A lone loop tryptophan stood out in a site otherwise rich in aspartate and glutamate, with a few leucines and tyrosines among them. The site belonged to a DUF6630 family protein from Metabacillus fastidiosus, and the binder was a nanobody of 115 residues. However plausible they seem, the structures and binding effects described here were computed, not measured.

Target sequence: MDLYSKIIKEKIFSVKEAEEAFDYLNDNYYVAYIDWKLDFEDVVYNLNLLLHKLGYEQLELRDNDDLLGEEAIEYIAKYINNENWECISIDVDTDGLYIGIVNLRHIEELEKAVEQLGYKLYRY

Starting nanobody: QVQLVESGGALVQPGGSLRLSCAASGFTSNDRHTRWYRQAPGKEREWVAGMVASTRRTSYEDSVKGRFTISRDDARNTVYLQMNSLKPEDTAVYYCNVISDGNYWGQGTQVTVSS

Predicted structure:
Amino acid sequence: MDLYSKIIKEKIFSVKEAEEAFDYLNDNYYVAYIDWKLDFEDVVYNLNLLLHKLGYEQLELRDNDDLLGEEAIEYIAKYINNENWECISIDVDTDGLYIGIVNLRHIEELEKAVEQLGYKLYRY
Amino acid sequence: QVQLVESGGALVQPGGSLRLSCAASGFTSNDRHTRWYRQAPGKEREWVAGMVASTRRTSYEDSVKGRFTISRDDARNTVYLQMNSLKPEDTAVYYCNVISDGNYWGQGTQVTVSS
Repeated sequence: MDLYSKIIKEKIFSVKEAEEAFDYLNDNYYVAYIDWKLDFEDVVYNLNLLLHKLGYEQLELRDNDDLLGEEAIEYIAKYINNENWECISIDVDTDGLYIGIVNLRHIEELEKAVEQLGYKLYRY
Repeated sequence: QVQLVESGGALVQPGGSLRLSCAASGFTSNDRHTRWYRQAPGKEREWVAGMVASTRRTSYEDSVKGRFTISRDDARNTVYLQMNSLKPEDTAVYYCNVISDGNYWGQGTQVTVSS
């Protein structure tokens, strides 16, 4: 089950439910938490946990120690994104982001649900 | 030739405000990650604030959150750090850092917060 299914099918309706749910989603590899200073290699590692959960091929990327946090996500997303799915992040007003991989046909519905919670979804 | 020049550092009293500027030249696009760092005497350089190129999402170190604001003016190729409610512990040399096709640093500007 992917990030879209957990948020939409489980009908997370409140900020309180969302806060508790993101810890569960992170612990079960539906999302990964990326703080502002996480180095490139660790961002790749976290995205590979998500890819593994979804049954997708692992990324093998050359290290880039200039890129941190969301900067690294923006770069790595180019290797994940295609006509079927897209790397996204959700800002829940913390020091970092929850990243996920979402089927493109669902991303608009997911974005609306995230916005109804008062959060911001970023696309890469 | 890429060049970053910081300005706006000054001596101010606690509770005061400053606006730092980082004038950028020699870049071929606005697709640049921008950051501010600071280094206090005897301490390691620490990240203060950042802005991601594509999303323009901003992030801040905990001790400055709510007091400092990073912004940019693409028409002037300038990045700003607005610093409010300044404290003595904000005393440092502040550095502009840009990541694009390379990793670029300015020379720094001194901020001193003292009564």

Residues are numbered sequentially along each chain, not by an antibody scheme. Each mutant was made from the running best, initially the starting nanobody, and compared with it.

## Mutant 1: S59->T

S59, in the binder's CDR2, only grazed the target's tryptophan, W36. The change to threonine was computed to be favorable, and this mutant became the running best. T59 packed against W36, probably because its extra methyl group reached the ring.

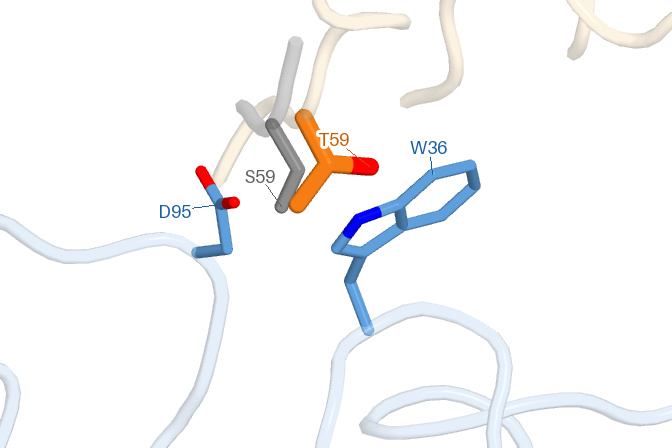
S59->T near target W36 and D95, with the old side chain in gray, the new one in orange and target residues in blue. Only one of the repeated predictions is pictured each time, with dashes for its possible hydrogen bonds; a bond that most other predictions lack is treated as absent in the text.

## Mutant 2: I99->L

I99, in CDR3, rested against D66 in a target loop. Leucine came out behind in the prediction and was dropped. It touched target L67 as well as D66, so the contacts alone did not explain the setback.

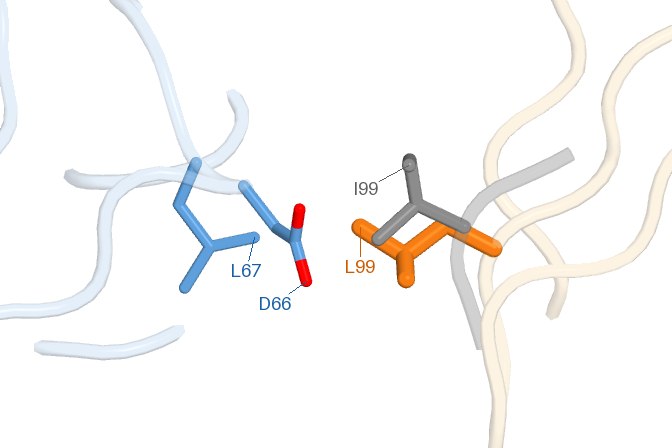
I99->L beside target D66 and L67.

## Mutant 3: R35->S

R35, in CDR1, formed a salt bridge with target E71 and a hydrogen bond to the backbone of target D66. Serine was predicted to be severely damaging, and R35 stayed. The mutant could not be placed reliably on the target; serine presumably lacked the reach and charge to engage those partners.

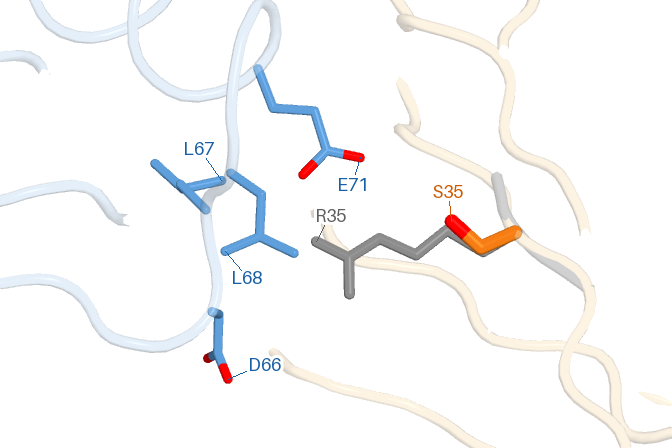
R35->S laid onto the earlier design's pose, with target D66, L67, L68 and E71.

## Mutant 4: R35->K

Lysine replaced the same arginine, which linked target E71 and the D66 backbone. This mutant fell far behind in the prediction and was discarded. K35 packed against E71 and kept the salt bridge, but the backbone hydrogen bond disappeared, as did the packing of binder T55 against target E70. Positive charge alone was apparently insufficient without arginine's broad, hydrogen-bonding guanidinium group.

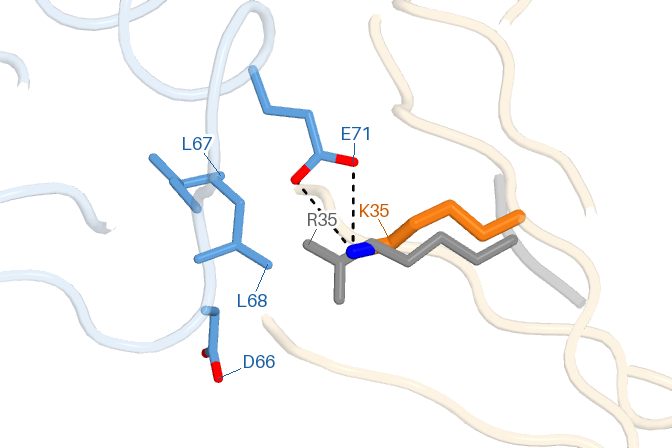
R35->K with target D66, L67, L68 and E71.

## Mutant 5: H33->N

In the running best, H33 of CDR1 lay against E71 on a target helix. Asparagine was computed to be unfavorable, so histidine remained. N33 still touched E71, leaving the cause unclear, although a small amide may have covered it less well than a ring.

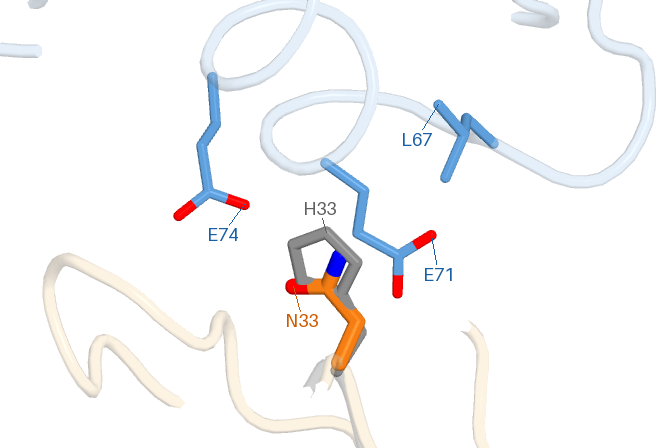
H33->N near target L67, E71 and E74.

## Mutant 6: T55->I

T55, in CDR2, hydrogen-bonded to target E70 and nestled against E70, Y122 and Y124. The change to isoleucine was predicted to be deleterious and was not kept. I55 retained the tyrosine contacts and made a backbone hydrogen bond with target E74, but no longer engaged E70. Losing the hydroxyl that bonded to this carboxylate was the likely cost.

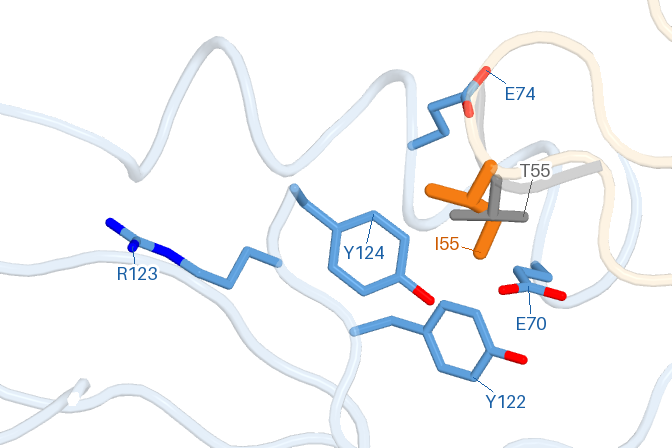
T55->I among target E70, E74, Y122 and Y124.

## Mutant 7: V52->R

V52, also in CDR2, packed against target E70. Arginine was computed to be strongly unfavorable, and valine was retained. No trustworthy arrangement of the complex emerged. Although its charge suited the acidic surroundings, arginine may have been too large for the space that valine occupied.

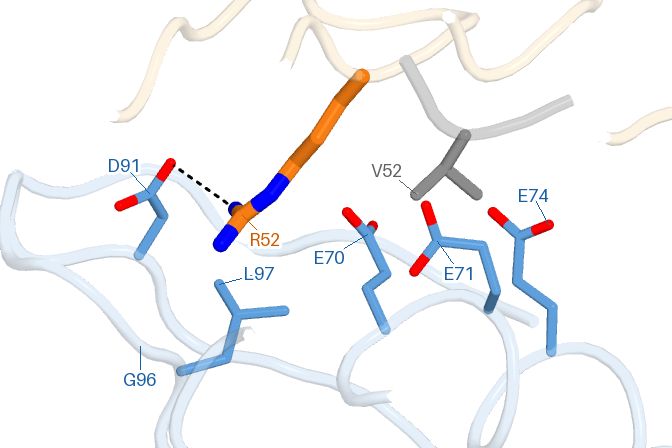
V52->R with target E70, E71, E74 and D91.

## Mutant 8: R57->N

R57 of CDR2 formed salt bridges with target E70 and D91, hydrogen-bonded to the G96 backbone, and lay along E70, L97 and Y122. Asparagine came out behind in the prediction and was set aside. N57 touched and hydrogen-bonded to E70 and Y122, while binder E61 gained a salt bridge with target K37. These gains apparently did not repay the loss of arginine's charge and reach.

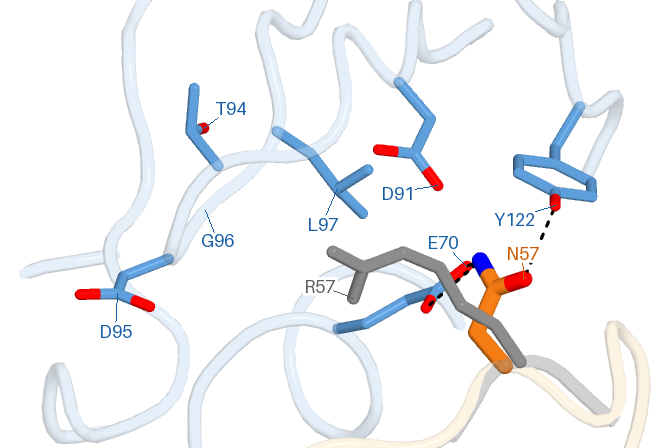
R57->N among target E70, D91, G96, L97 and Y122.

## Mutant 9: S54->T

S54, in CDR2, sat against target E74, with both side-chain and backbone hydrogen bonds to it. Threonine was predicted to be neutral, leaving the running best unchanged. T54 made the same contacts, which suggested that its added methyl group contributed little.

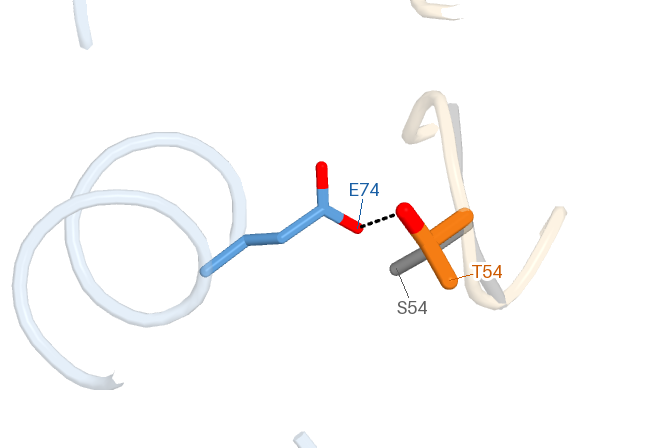
S54->T beside target E74.

## Mutant 10: R35->G

Glycine removed the binder side chain that reached target E71 and the D66 backbone. The change was predicted to be highly deleterious and was rejected. The binder's position became uncertain, as with serine, plausibly because nothing replaced arginine's polar contacts.

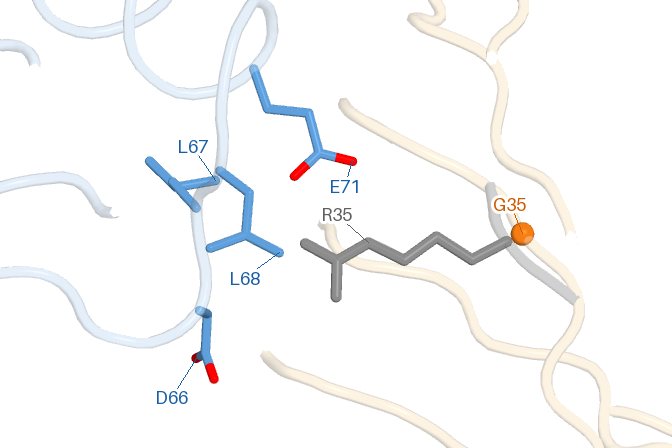
R35->G laid onto the earlier design's pose, with target D66, L67, L68 and E71.

## Mutant 11: I99->N

A polar amide replaced the CDR3 isoleucine that leaned on target D66. In the prediction this mutant came out far behind, so I99 stayed. N99 only brushed target D66 and L67, and binder N103 lost its hydrogen bond to D66. Isoleucine's nonpolar bulk and particular shape may have helped seat CDR3, a role that leucine filled only partly.

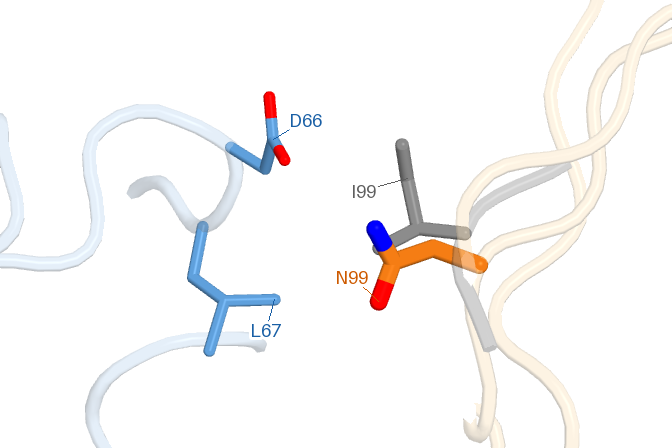
I99->N beside target D66 and L67.

## Mutant 12: S54->E

Glutamate took the place of the serine that hydrogen-bonded to target E74. It was predicted to be tolerated, with no clear gain, and was not carried forward. E54 kept the packing and backbone hydrogen bond but traded the side-chain bond for a like charge near E74.

New contacts elsewhere may have offset the repulsion. Binder V52 touched target E74, binder T55 made a backbone hydrogen bond with it, and binder R57 bonded to the backbone of target T94.

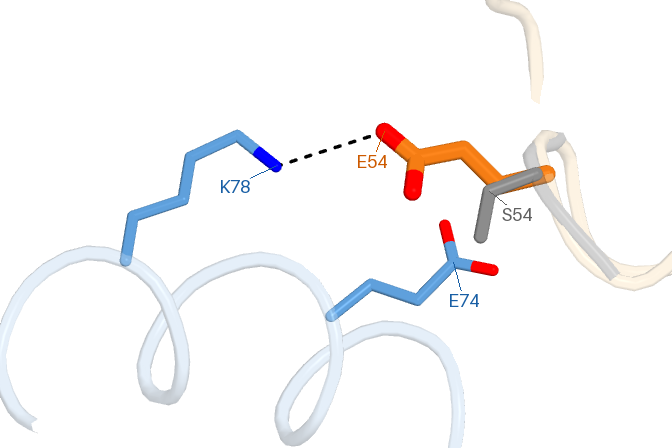
S54->E near target E74 and K78.

## Mutant 13: R35->F

Phenylalanine put an aromatic ring where arginine had bonded to target E71 and the D66 backbone. Computed to be very unfavorable, the change was discarded. The complex had no dependable modelled arrangement, suggesting that bulk could not stand in for charge and hydrogen bonding.

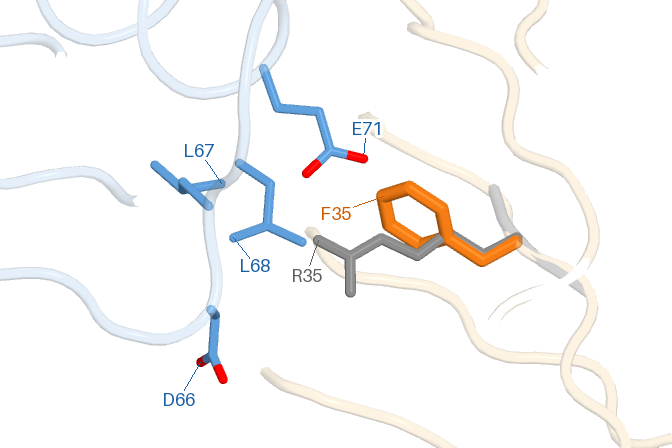
R35->F laid onto the earlier design's pose, with target D66, L67, L68 and E71.

## Mutant 14: R57->I

Isoleucine replaced the arginine that paired with target E70 and D91 and bonded to the G96 backbone. It was predicted to be severely damaging, and R57 remained. I57 still packed against target E70, L97 and Y122 but made no polar contacts, and binder S54 lost its packing against target E74. A purely nonpolar group beside these carboxylates probably cost more than asparagine, which could at least hydrogen-bond.

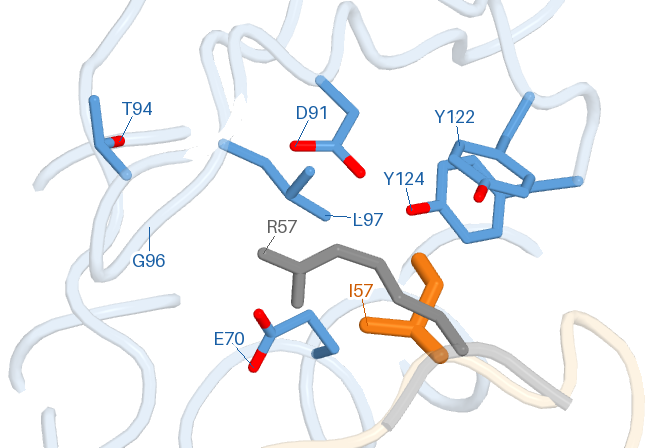
R57->I among target E70, D91, L97 and Y122.

## Mutant 15: R57->K

Lysine offered a different positive group where arginine bridged target E70 and D91. The mutant came out behind in the prediction and was dropped. K57 preserved the packing and the D91 salt bridge, but lost the bridge to E70 and bonded to the target backbone at T94 instead of G96. Its compact amine seemed unable to span the acids as guanidinium did.

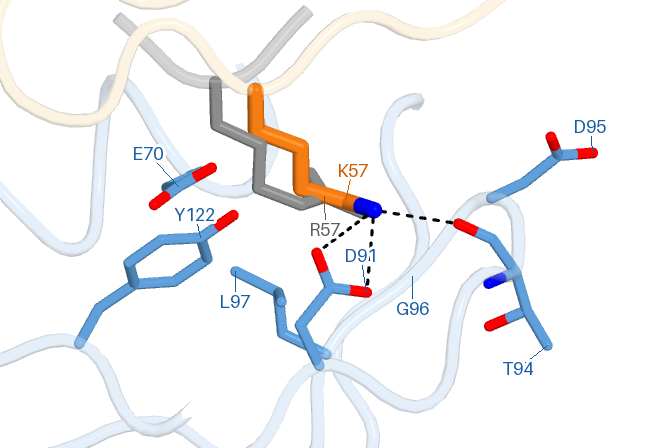
R57->K with target E70, D91, T94, G96, L97 and Y122.

## Mutant 16: T55->D

Aspartate replaced the threonine that bonded to target E70 and touched Y122 and Y124. This change was computed to be strongly unfavorable, so T55 was kept. The mutant could not be positioned with confidence. Repulsion was a likely cause, since a carboxylate would have faced E70 in place of a hydrogen-bond donor.

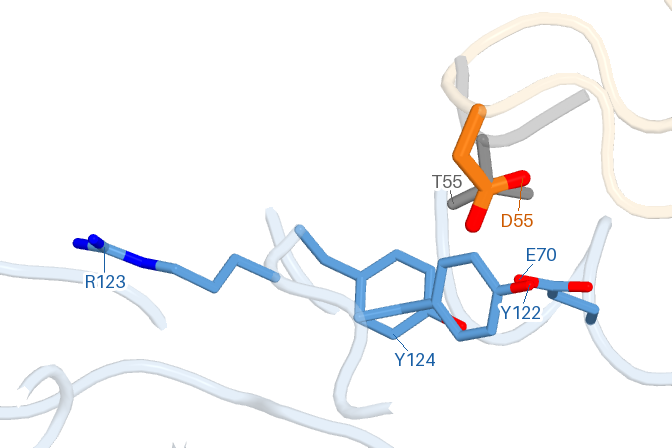
T55->D laid onto the earlier design's pose, with target E70, Y122, R123 and Y124.

## Mutant 17: S54->N

Asparagine brought a neutral amide to the position where serine touched and hydrogen-bonded to target E74. It was predicted to be advantageous, and the mutant became the running best. N54 kept serine's kinds of contact, and binder T55 gained a backbone hydrogen bond with E74. That bond had also appeared with S54->E, so the amide may have allowed it without the penalty of a like charge.

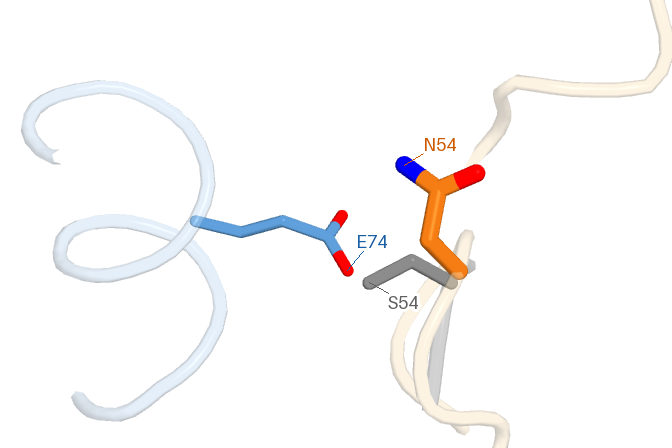
S54->N beside target E74.

## The resulting design

The best design overall carried S59->T and S54->N. It came out far ahead of the starting nanobody in the prediction, with moderate confidence in the modelled interface.

Final nanobody: QVQLVESGGALVQPGGSLRLSCAASGFTSNDRHTRWYRQAPGKEREWVAGMVANTRRTTYEDSVKGRFTISRDDARNTVYLQMNSLKPEDTAVYYCNVISDGNYWGQGTQVTVSS

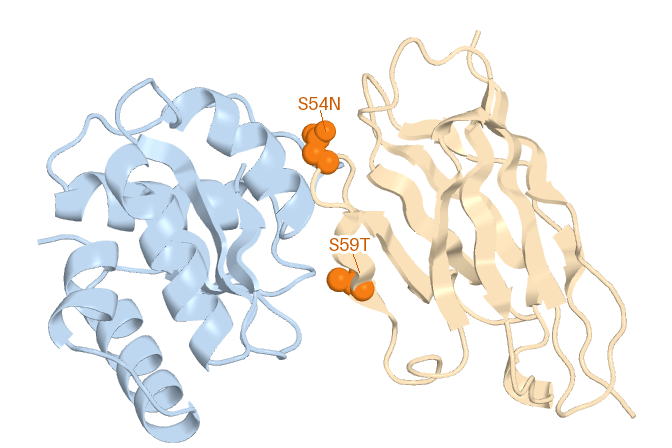
The whole final complex, with the target in pale blue, the binder in pale orange and the side chains from S54->N and S59->T as orange spheres.

## What the predictions favored

The predictions favored a binder that met this acidic site with well-placed arginines and neutral hydrogen-bond donors. Binder R35 and R57 appeared to carry the interface, the former engaging target E71 and the D66 backbone, the latter target E70 and D91. No replacement tried matched either arginine, not even lysine.

Around them, the preferred binder residues were a compact valine at 52, histidine at 33 against target E71, and isoleucine at 99 against target D66. Threonine suited position 55, offering a hydroxyl to target E70 while packing against the tyrosines, and also position 59 near target W36. Position 54 was the most forgiving of those tried repeatedly, with asparagine the preferred partner for target E74.

The predictions argued against removing either arginine, putting a long charged side chain at 52, placing an acid or a purely nonpolar group at 55, or making 99 small and polar. Charge appeared to help only where the side chain also fitted and reached its partners.